Scientist: The target is a STAS/SEC14 domain-containing protein from Burkholderiales: MNEQVWVECVGDLIVARMRGTVSAQVLQDCQERVVTLARDSGRERVLYDALEMDPPSVDLTFEQRKLDAALGGLRLRRAIVVPNSRLAYLARLAFGEGEYRVFYSDMVAAVKWLSGSLPGV

The starting nanobody, numbered sequentially along its chain, is: QVQLQESGGGLVQPGGSLRLSCAASGSILLILQSGWYRQAPGKQREQVATISFTGITNYADSVKGRFTISRDNAKNTVYLQMNSLKPEDTAVYYCNARAFSLSGRIRTSWGQGTQVTVSS

Co-folded model of the target and the binder:
């Protein structure tokens, strides 16, 4: 088992935590687990915790962008929490469309933003 | 470490009311979910009510319409208003919380419990 990815439901959130240097397979595994939990539980809010993640390559950020685009009709609000400005820039490449927001080391702000009303009601 | 302190238990007659409180303290970044559970003698601990960070509540069927969970996020305190109490509500009531600690990890914490006794 690779201890680089943890995905679980907590309250109304799906929490996905990544750490270290991740491969494309780890990204795919993470995304599949997020989608499965969202479909099975009906949760619409995802917290991606990248505080301990090493900066991915540009190729990997585009791989995540493809995975994010292939949500299969799920409408997910996603907060991405990153440790520094380099990872913030890369996260914006990886999540360029839909409802998402990048937070610089601010877990409280991320969860508060996730708690707001979902648009499109 | 997150520490939980229950209060508000006691002895009450059938049909009476009690309000339980659960105050959280310690190294807390954010509480994501809170809940109340109970355990009667000789029985397994059961979920009574939960409340999410967005305010979504869930209740056991046996308490729906009689119990109300609520919270005050500024005080990190969760409440259980128990109305129309019945002898079968007699139990030790425990609160729990799932929270981000200051280390950034999600941890589950339990209180020590508070006794609720409903008897004539």
């Amino acid at each position: 088992m690779n201890e680089q990815v943890w995905v679980e439901c907590v309250g109304d959130l799906i929490v996905a935590r990544m750490r270290g240097t991740v491969s494309a397979q780890v990204l795919q595994d993470c995304q599949e687990r997020v989608v499965t939990l969202a479909r099975d539980s009906g949760r619409e809010r995802v917290l991606y915790d990248a505080l301990e993640m090493d900066p991915p390559s540009v190729d990997l950020t585009f791989e995540q962008r493809k995975l994010d685009a292939a949500l299969g009709g799920l409408r997910l609000r996603r907060a991405i929490v990153v440790p520094n400005s380099r990872l913030a820039y890369l996260a914006r490449l990886a999540f360029g469309e839909g409802e998402y927001r990048v937070f610089y080391s601010d877990m409280v702000a991320a969860v508060k933003w996730l708690s707001g009303s979902l648009p499109g009601v | 470490q997150v520490q939980l302190q229950e209060s508000g238990g006691g002895l009450v007659q059938p049909g009476g009311s009690l309000r339980l409180s659960c105050a959280a303290s310690g190294s807390i970044l954010l509480i994501l979910q809170s809940g109340w559970y109970r355990q009667a003698p000789g029985k397994q601990r059961e979920q009574v009510a939960t409340i999410s960070f967005t305010g979504i509540t869930n209740y056991a069927d046996s308490v729906k319409g009689r119990f109300t969970i609520s919270r005050d996020n500024a005080k990190n305190t969760v409440y259980l208003q128990m109305n129309s109490l019945k002898p079968e509500d007699t139990a030790v009531y425990y609160c729990n919380a799932r929270a981000f600690s200051l280390s950034g990890r999600i941890r589950t914490s339990w209180g020590q419990g508070t006794q609720v006794t409903v008897s004539s």

Colleague: All structures and outcomes here are computational, so any change in binding is predicted rather than measured.

Scientist: What happens if the binder's serine 52 goes to isoleucine in CDR2, with arginine 98 to leucine, phenylalanine 100 to tyrosine and arginine 105 to tyrosine in CDR3?

Colleague: The starting design has no reliable placement on the target, so these residues have no known partners. The variant is disfavored by the calculation. Its placement is also uncertain, so contacts offer no explanation, and the start remains the parent.

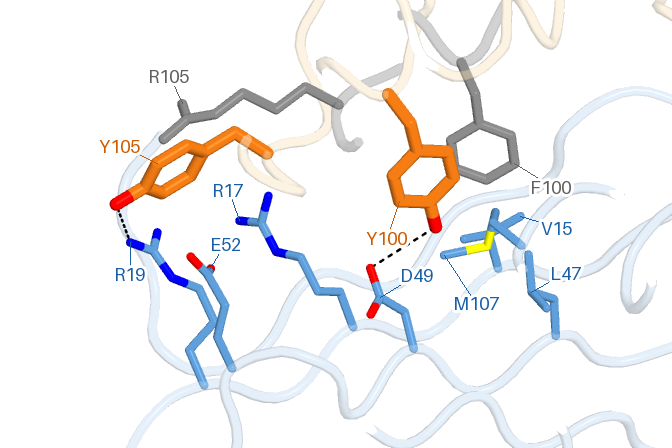
Binder swaps phenylalanine 100 to tyrosine and arginine 105 to tyrosine near target Arg19, Leu47 and Met107, with old side chains gray, new ones orange and target residues blue. Dashes in these pictures mark polar contacts in a single prediction; the text goes by what most predictions agree on, which may be fewer bonds.

Scientist: How about leucine 32 to methionine in CDR1, with serine 52 to asparagine, phenylalanine 53 to proline and phenylalanine 100 to tryptophan?

Colleague: Their original contacts are equally unknown. This set is predicted to be damaging and is dropped. With the binding mode still unresolved, no single swap can be blamed.

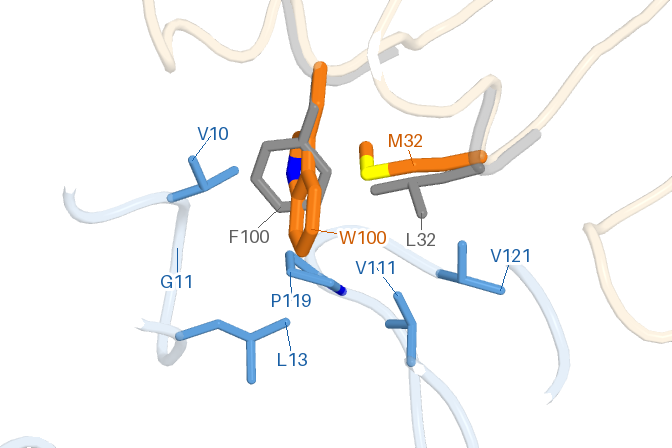
Binder swaps phenylalanine 100 to tryptophan and leucine 32 to methionine near target Val10, Leu13 and Val111, with the old binder laid onto the new pose.

Scientist: And isoleucine 106 to tyrosine, in CDR3?

Colleague: Ile106 has no dependable partner. The calculation is indifferent to the swap, and the aromatic ring leaves the placement unsettled. The parent stays.

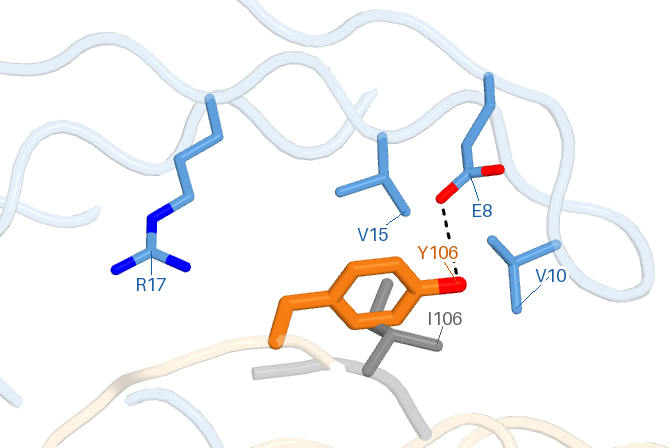
Binder isoleucine 106 to tyrosine, with target Glu8, Val10, Val15 and Arg17.

Scientist: What about arginine 98 to tryptophan with isoleucine 106 to leucine?

Colleague: Neither old residue has assignable contacts. The modelled interface improves greatly, and this becomes the parent. The binder now has a credible position, with Trp98 against target Trp6 and Val10, and Leu106 against target Trp6 and Val15. These strand residues form a hydrophobic patch, which plausibly suits a broad ring and a leucine better than a charged arginine. The swaps arrive together, so neither gets sole credit.

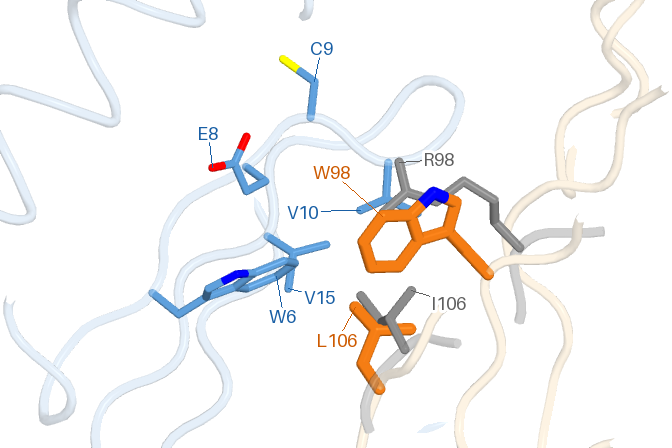
Binder swaps isoleucine 106 to leucine and arginine 98 to tryptophan, with target Trp6, Val10 and Val15.

Scientist: What does glycine 104 to asparagine do in CDR3?

Colleague: Gly104 only grazes target Asp49. The swap is predicted to be advantageous and is carried forward. Asn104 rests against Leu51 in a target loop, so the gain may come from supplying a side chain where glycine has none.

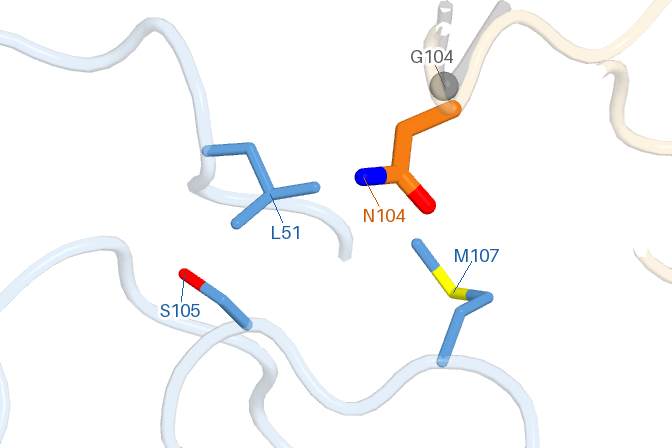
Binder glycine 104 to asparagine, with target Leu51, Ser105 and Met107.

Scientist: Suppose we combine leucine 32 to isoleucine, glutamine 33 to asparagine, phenylalanine 53 to leucine and threonine 54 to serine?

Colleague: In CDR1, Leu32 touches target Val10, Leu13 and Val111, and Gln33 meets target Gly11. In CDR2, Phe53 covers the target helix at Val111, Lys112 and Ser115, while Thr54 hydrogen-bonds to target Asp12 and touches Ser115. The modelled interface deteriorates, so the parent stands. Asn33 and Ser54 preserve those contacts, but Ile32 keeps only Val10, and Leu53 merely brushes Val111 and Ser115. Thinner packing at 32 or 53 is the likely cost.

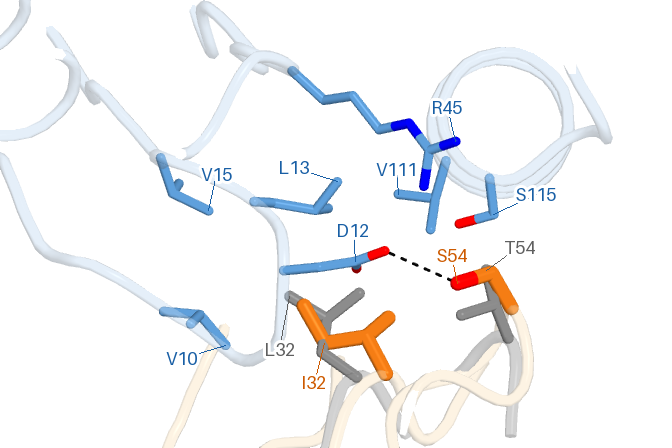
Binder swaps leucine 32 to isoleucine and threonine 54 to serine, with target Val10, Asp12, Leu13, Val111 and Ser115.

Scientist: And threonine 54 to serine by itself?

Colleague: That is the residue bonded to target Asp12 and touching Ser115. The swap is favored by the calculation and joins the parent. Ser54 keeps the hydrogen bond but loses Ser115, and binder Leu32 loses target Leu13, so the contacts don't explain the gain. Evidently a helpful swap can hide within an unfavorable group.

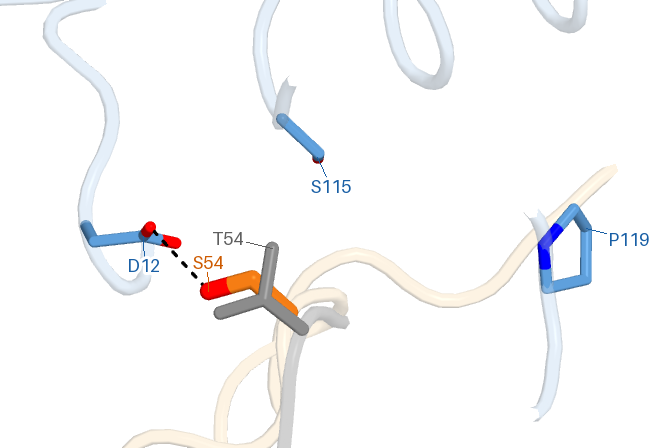
Binder threonine 54 to serine, with target Asp12 and Ser115.

Scientist: What about leucine 29 to asparagine and leucine 30 to valine, in CDR1?

Colleague: Both face the target helix, Leu29 at Val108 and Leu30 at Met107, Val108 and Val111. The pair is predicted to be tolerated, with no gain, and is not kept. Asn29 skims Met107 and Val108, and Val30 loses Met107. Binder Asn104 picks up Met107 and a hydrogen bond to the backbone of target Ser105, which may compensate.

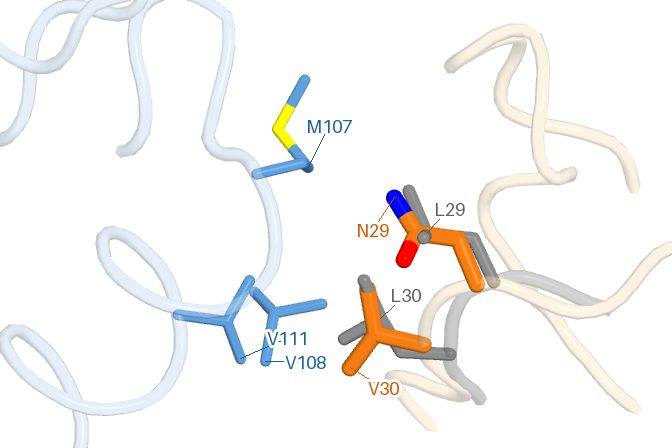
Binder swaps leucine 30 to valine and leucine 29 to asparagine, with target Met107, Val108 and Val111.

Scientist: Take leucine 29 to asparagine, glutamine 33 to asparagine, serine 52 to alanine and phenylalanine 53 to leucine. How do they fare?

Colleague: Leu29 and Phe53 lie on the target helix, Gln33 and Ser52 meet target Gly11, and Ser52 also hydrogen-bonds to target Asp12. The calculation strongly disfavors this variant, and it is discarded. Gly11 stays covered, but Ala52 cannot make the hydrogen bond, and Asn29 and Leu53 hardly reach the helix. Binder Asn104 gains the same contacts as before. Several losses coincide, so the cause is unclear.

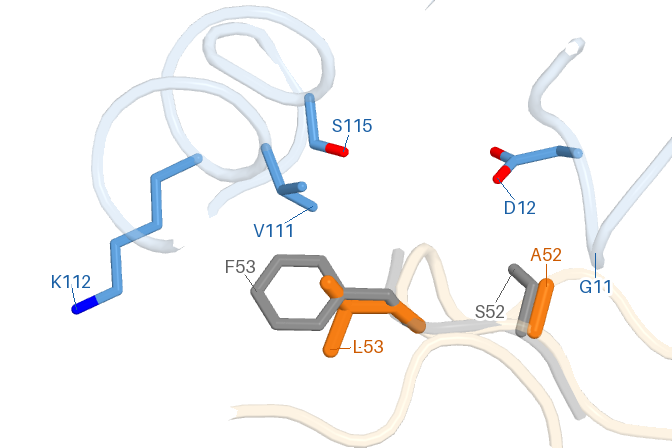
Binder swaps phenylalanine 53 to leucine and serine 52 to alanine, with target Gly11, Asp12, Val111, Lys112 and Ser115.

Scientist: What happens with serine 54 to arginine?

Colleague: Ser54 hydrogen-bonds to target Asp12. The modelled interface holds level, and serine stays. Arg54 forms a salt bridge with Asp12 and touches target Ser115, while binder Arg105 pairs with target Glu52. However, Arg54 also presses against the positive target Arg45, and binder Ile56 loses Asp12. The gains and losses may cancel.

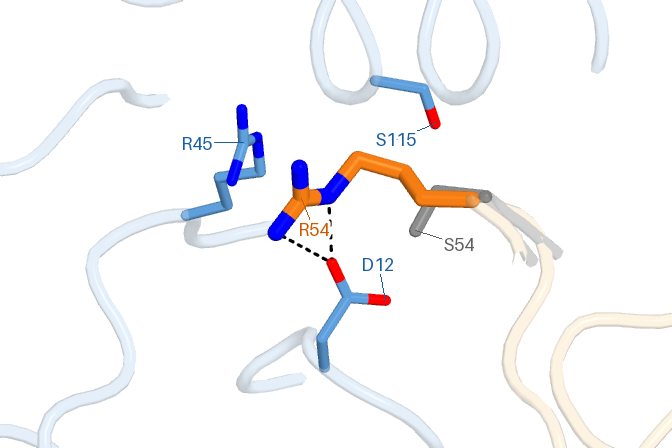
Binder serine 54 to arginine, with target Asp12, Arg45 and Ser115.

Scientist: And leucine 29 to asparagine alone?

Colleague: Leu29 leans on target Val108. The swap is predicted to be neutral and is not adopted. Asn29 makes only glancing contact, while binder Asn104 gains target Ser105 and Met107, and binder Arg105 pairs with target Glu52. The leucine seems dispensable.

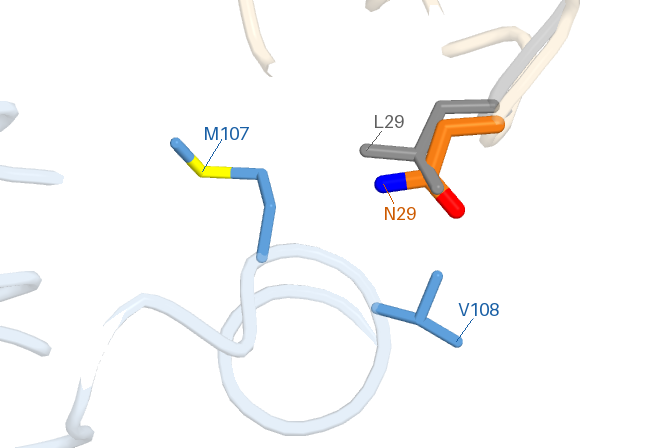
Binder leucine 29 to asparagine, with target Met107 and Val108.

Scientist: What if leucine 29 to asparagine comes with glutamine 33 to glutamate?

Colleague: The old residues touch target Val108 and Gly11, respectively. The calculation sees no real difference, so the parent is unchanged. Contacts match the previous variant, except that Glu33 adds a hydrogen bond to the Gly11 backbone. Perhaps the cost of drawing a charge out of water offsets that bond.

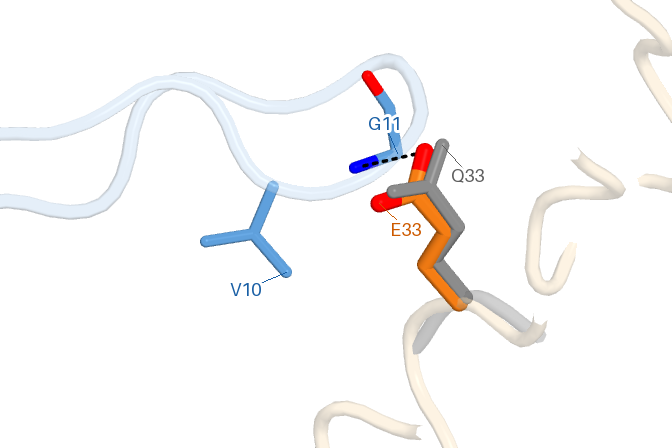
Binder glutamine 33 to glutamate, with target Val10 and Gly11.

Scientist: How does leucine 30 to valine fare alone?

Colleague: Leu30 spans target Met107, Val108 and Val111. Shortening it is predicted to be tolerated, without benefit, so leucine stays. Val30 retains only Val111, suggesting that a smaller hydrophobic side chain suffices here.

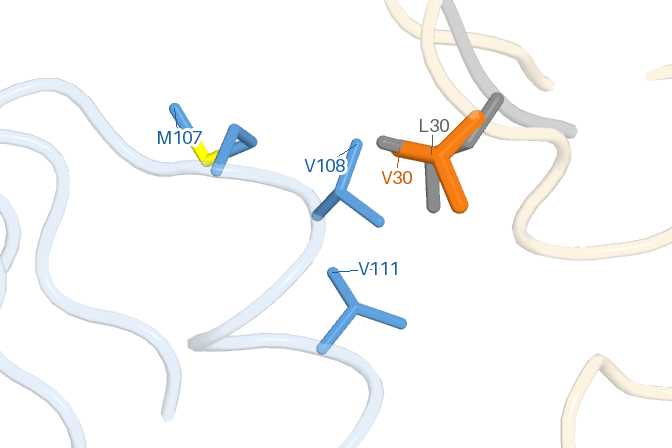
Binder leucine 30 to valine, with target Met107, Val108 and Val111.

Scientist: And phenylalanine 53 to leucine alone?

Colleague: The ring lies across target Val111, Lys112 and Ser115. This swap is predicted to be damaging and is rejected. Leu53 just grazes Val111. Binder Leu30 also loses target Val108 and binder Ile56 loses target Asp12, although binder Arg105 pairs with target Glu52. Leucine probably lacks the reach and flat surface to cover the helix. That could account for part of the decline in both earlier groups containing it.

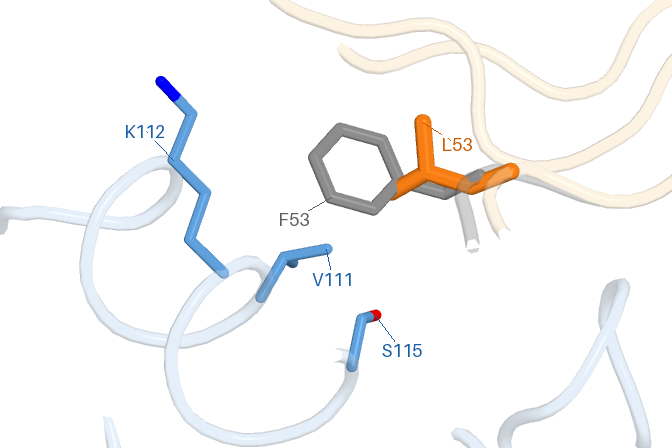
Binder phenylalanine 53 to leucine, with target Val111, Lys112 and Ser115.

Scientist: What about serine 52 to alanine alone?

Colleague: Ser52 touches target Gly11 and hydrogen-bonds to Asp12. The modelled interface neither improves nor deteriorates, and the parent stands. Ala52 keeps Gly11 without the bond, so a close fit may matter more than the hydroxyl.

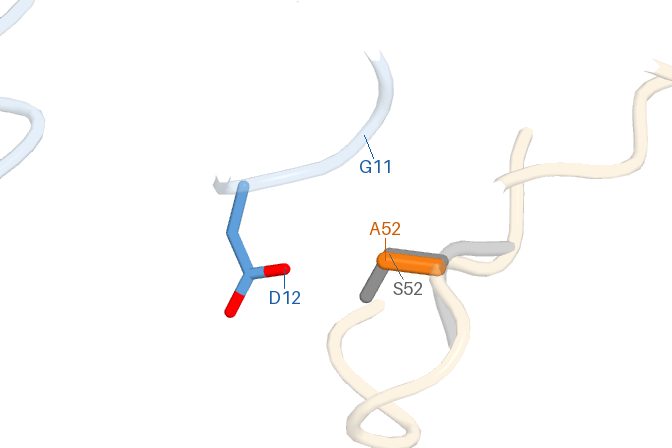
Binder serine 52 to alanine, with target Gly11 and Asp12.

Scientist: Consider leucine 29 to valine with phenylalanine 53 to threonine. What is predicted?

Colleague: Leu29 meets target Val108, and Phe53 meets Val111, Lys112 and Ser115. The modelled interface deteriorates sharply, and the pair is dropped. Val29 keeps its contact, but Thr53 leaves the helix and only brushes target Asp12. Binder Leu30, Ile56 and Phe100 lose target Val108, Asp12 and Leu47, respectively, while binder Gln33, Ser54 and Asn104 gain hydrogen bonds. Given the earlier single swaps, losing the ring is the likelier cause, and the new bonds apparently cannot replace its packing.

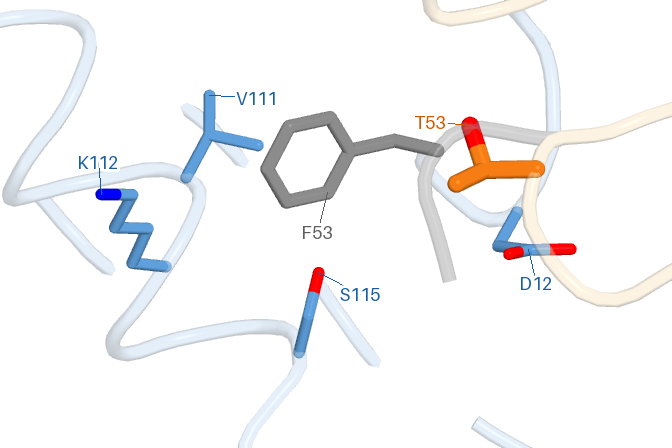
Binder phenylalanine 53 to threonine, with target Asp12, Val111, Lys112 and Ser115.

Scientist: How about leucine 29 to asparagine, serine 52 to alanine, arginine 105 to glutamine and threonine 108 to serine?

Colleague: Leu29 touches target Val108, and Ser52 meets target Gly11 and Asp12. In CDR3, Arg105 sits near the like-charged target Arg19, and Thr108 has no steady partner. This variant is favored by the calculation and becomes the parent. Gln105 hydrogen-bonds to Arg19, and binder Asn104 gains target Met107. Asn29 skims the helix, Ala52 keeps only Gly11, and Ser108 still has no lasting contact. The swaps at 29 and 52 are each neutral alone, so trading repulsion for a hydrogen bond at 105 is a plausible explanation, though no variant isolates it.

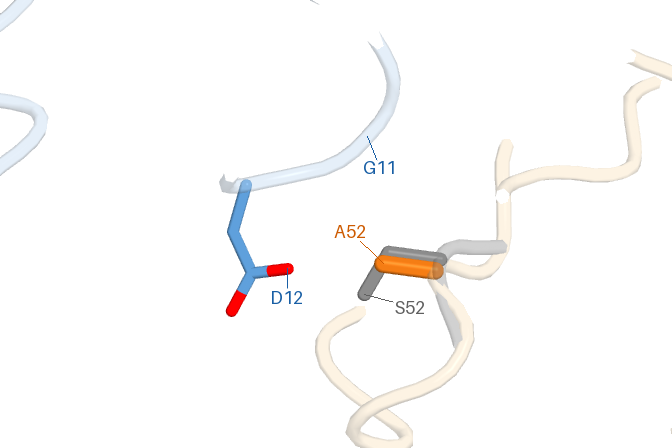
Binder serine 52 to alanine, with target Gly11 and Asp12.

Scientist: Which design comes out best overall?

Colleague: That one. It carries Asn29, Ala52, Ser54, Trp98, Asn104, Gln105, Leu106 and Ser108, has a confidently modelled interface, and is strongly favored over the start by the calculation. Its sequence is: QVQLQESGGGLVQPGGSLRLSCAASGSINLILQSGWYRQAPGKQREQVATIAFSGITNYADSVKGRFTISRDNAKNTVYLQMNSLKPEDTAVYYCNAWAFSLSNQLRSSWGQGTQVTVSS

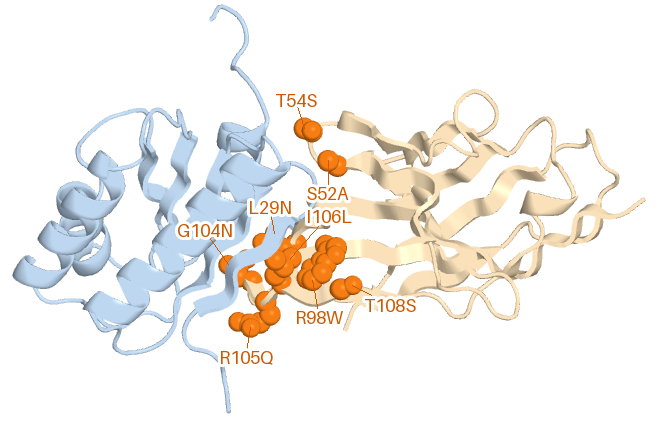
The whole final complex, with the target pale blue, the binder pale orange and side chains that differ from the start as orange spheres.

Scientist: So what does this target want from a binder?

Colleague: The predictions favor hydrophobic cover on two surfaces. On the target's strands, Trp6, Val10 and Val15 take binder Trp98 and Leu106, which help as a pair. On its helix, Val111, Lys112 and Ser115 take the aromatic ring of binder Phe53. Binder Leu30, Leu32 and Phe100 extend the cover over target Val10, Leu47, Met107, Val108 and Val111.

Around these, the predictions favor modest, uncharged side chains: serine at binder 54 to bond with target Asp12, asparagine at 104 against target Leu51 and Met107, and probably glutamine at 105 facing target Arg19. Binder 29 can be polar, 30 can shrink to valine, and 52 can be serine or alanine.

The clearest thing to avoid is a smaller, nonaromatic residue at binder 53. Positive charges beside target Arg19 or Arg45 also deserve caution, and an extra hydrogen bond or salt bridge does not by itself ensure better predicted binding.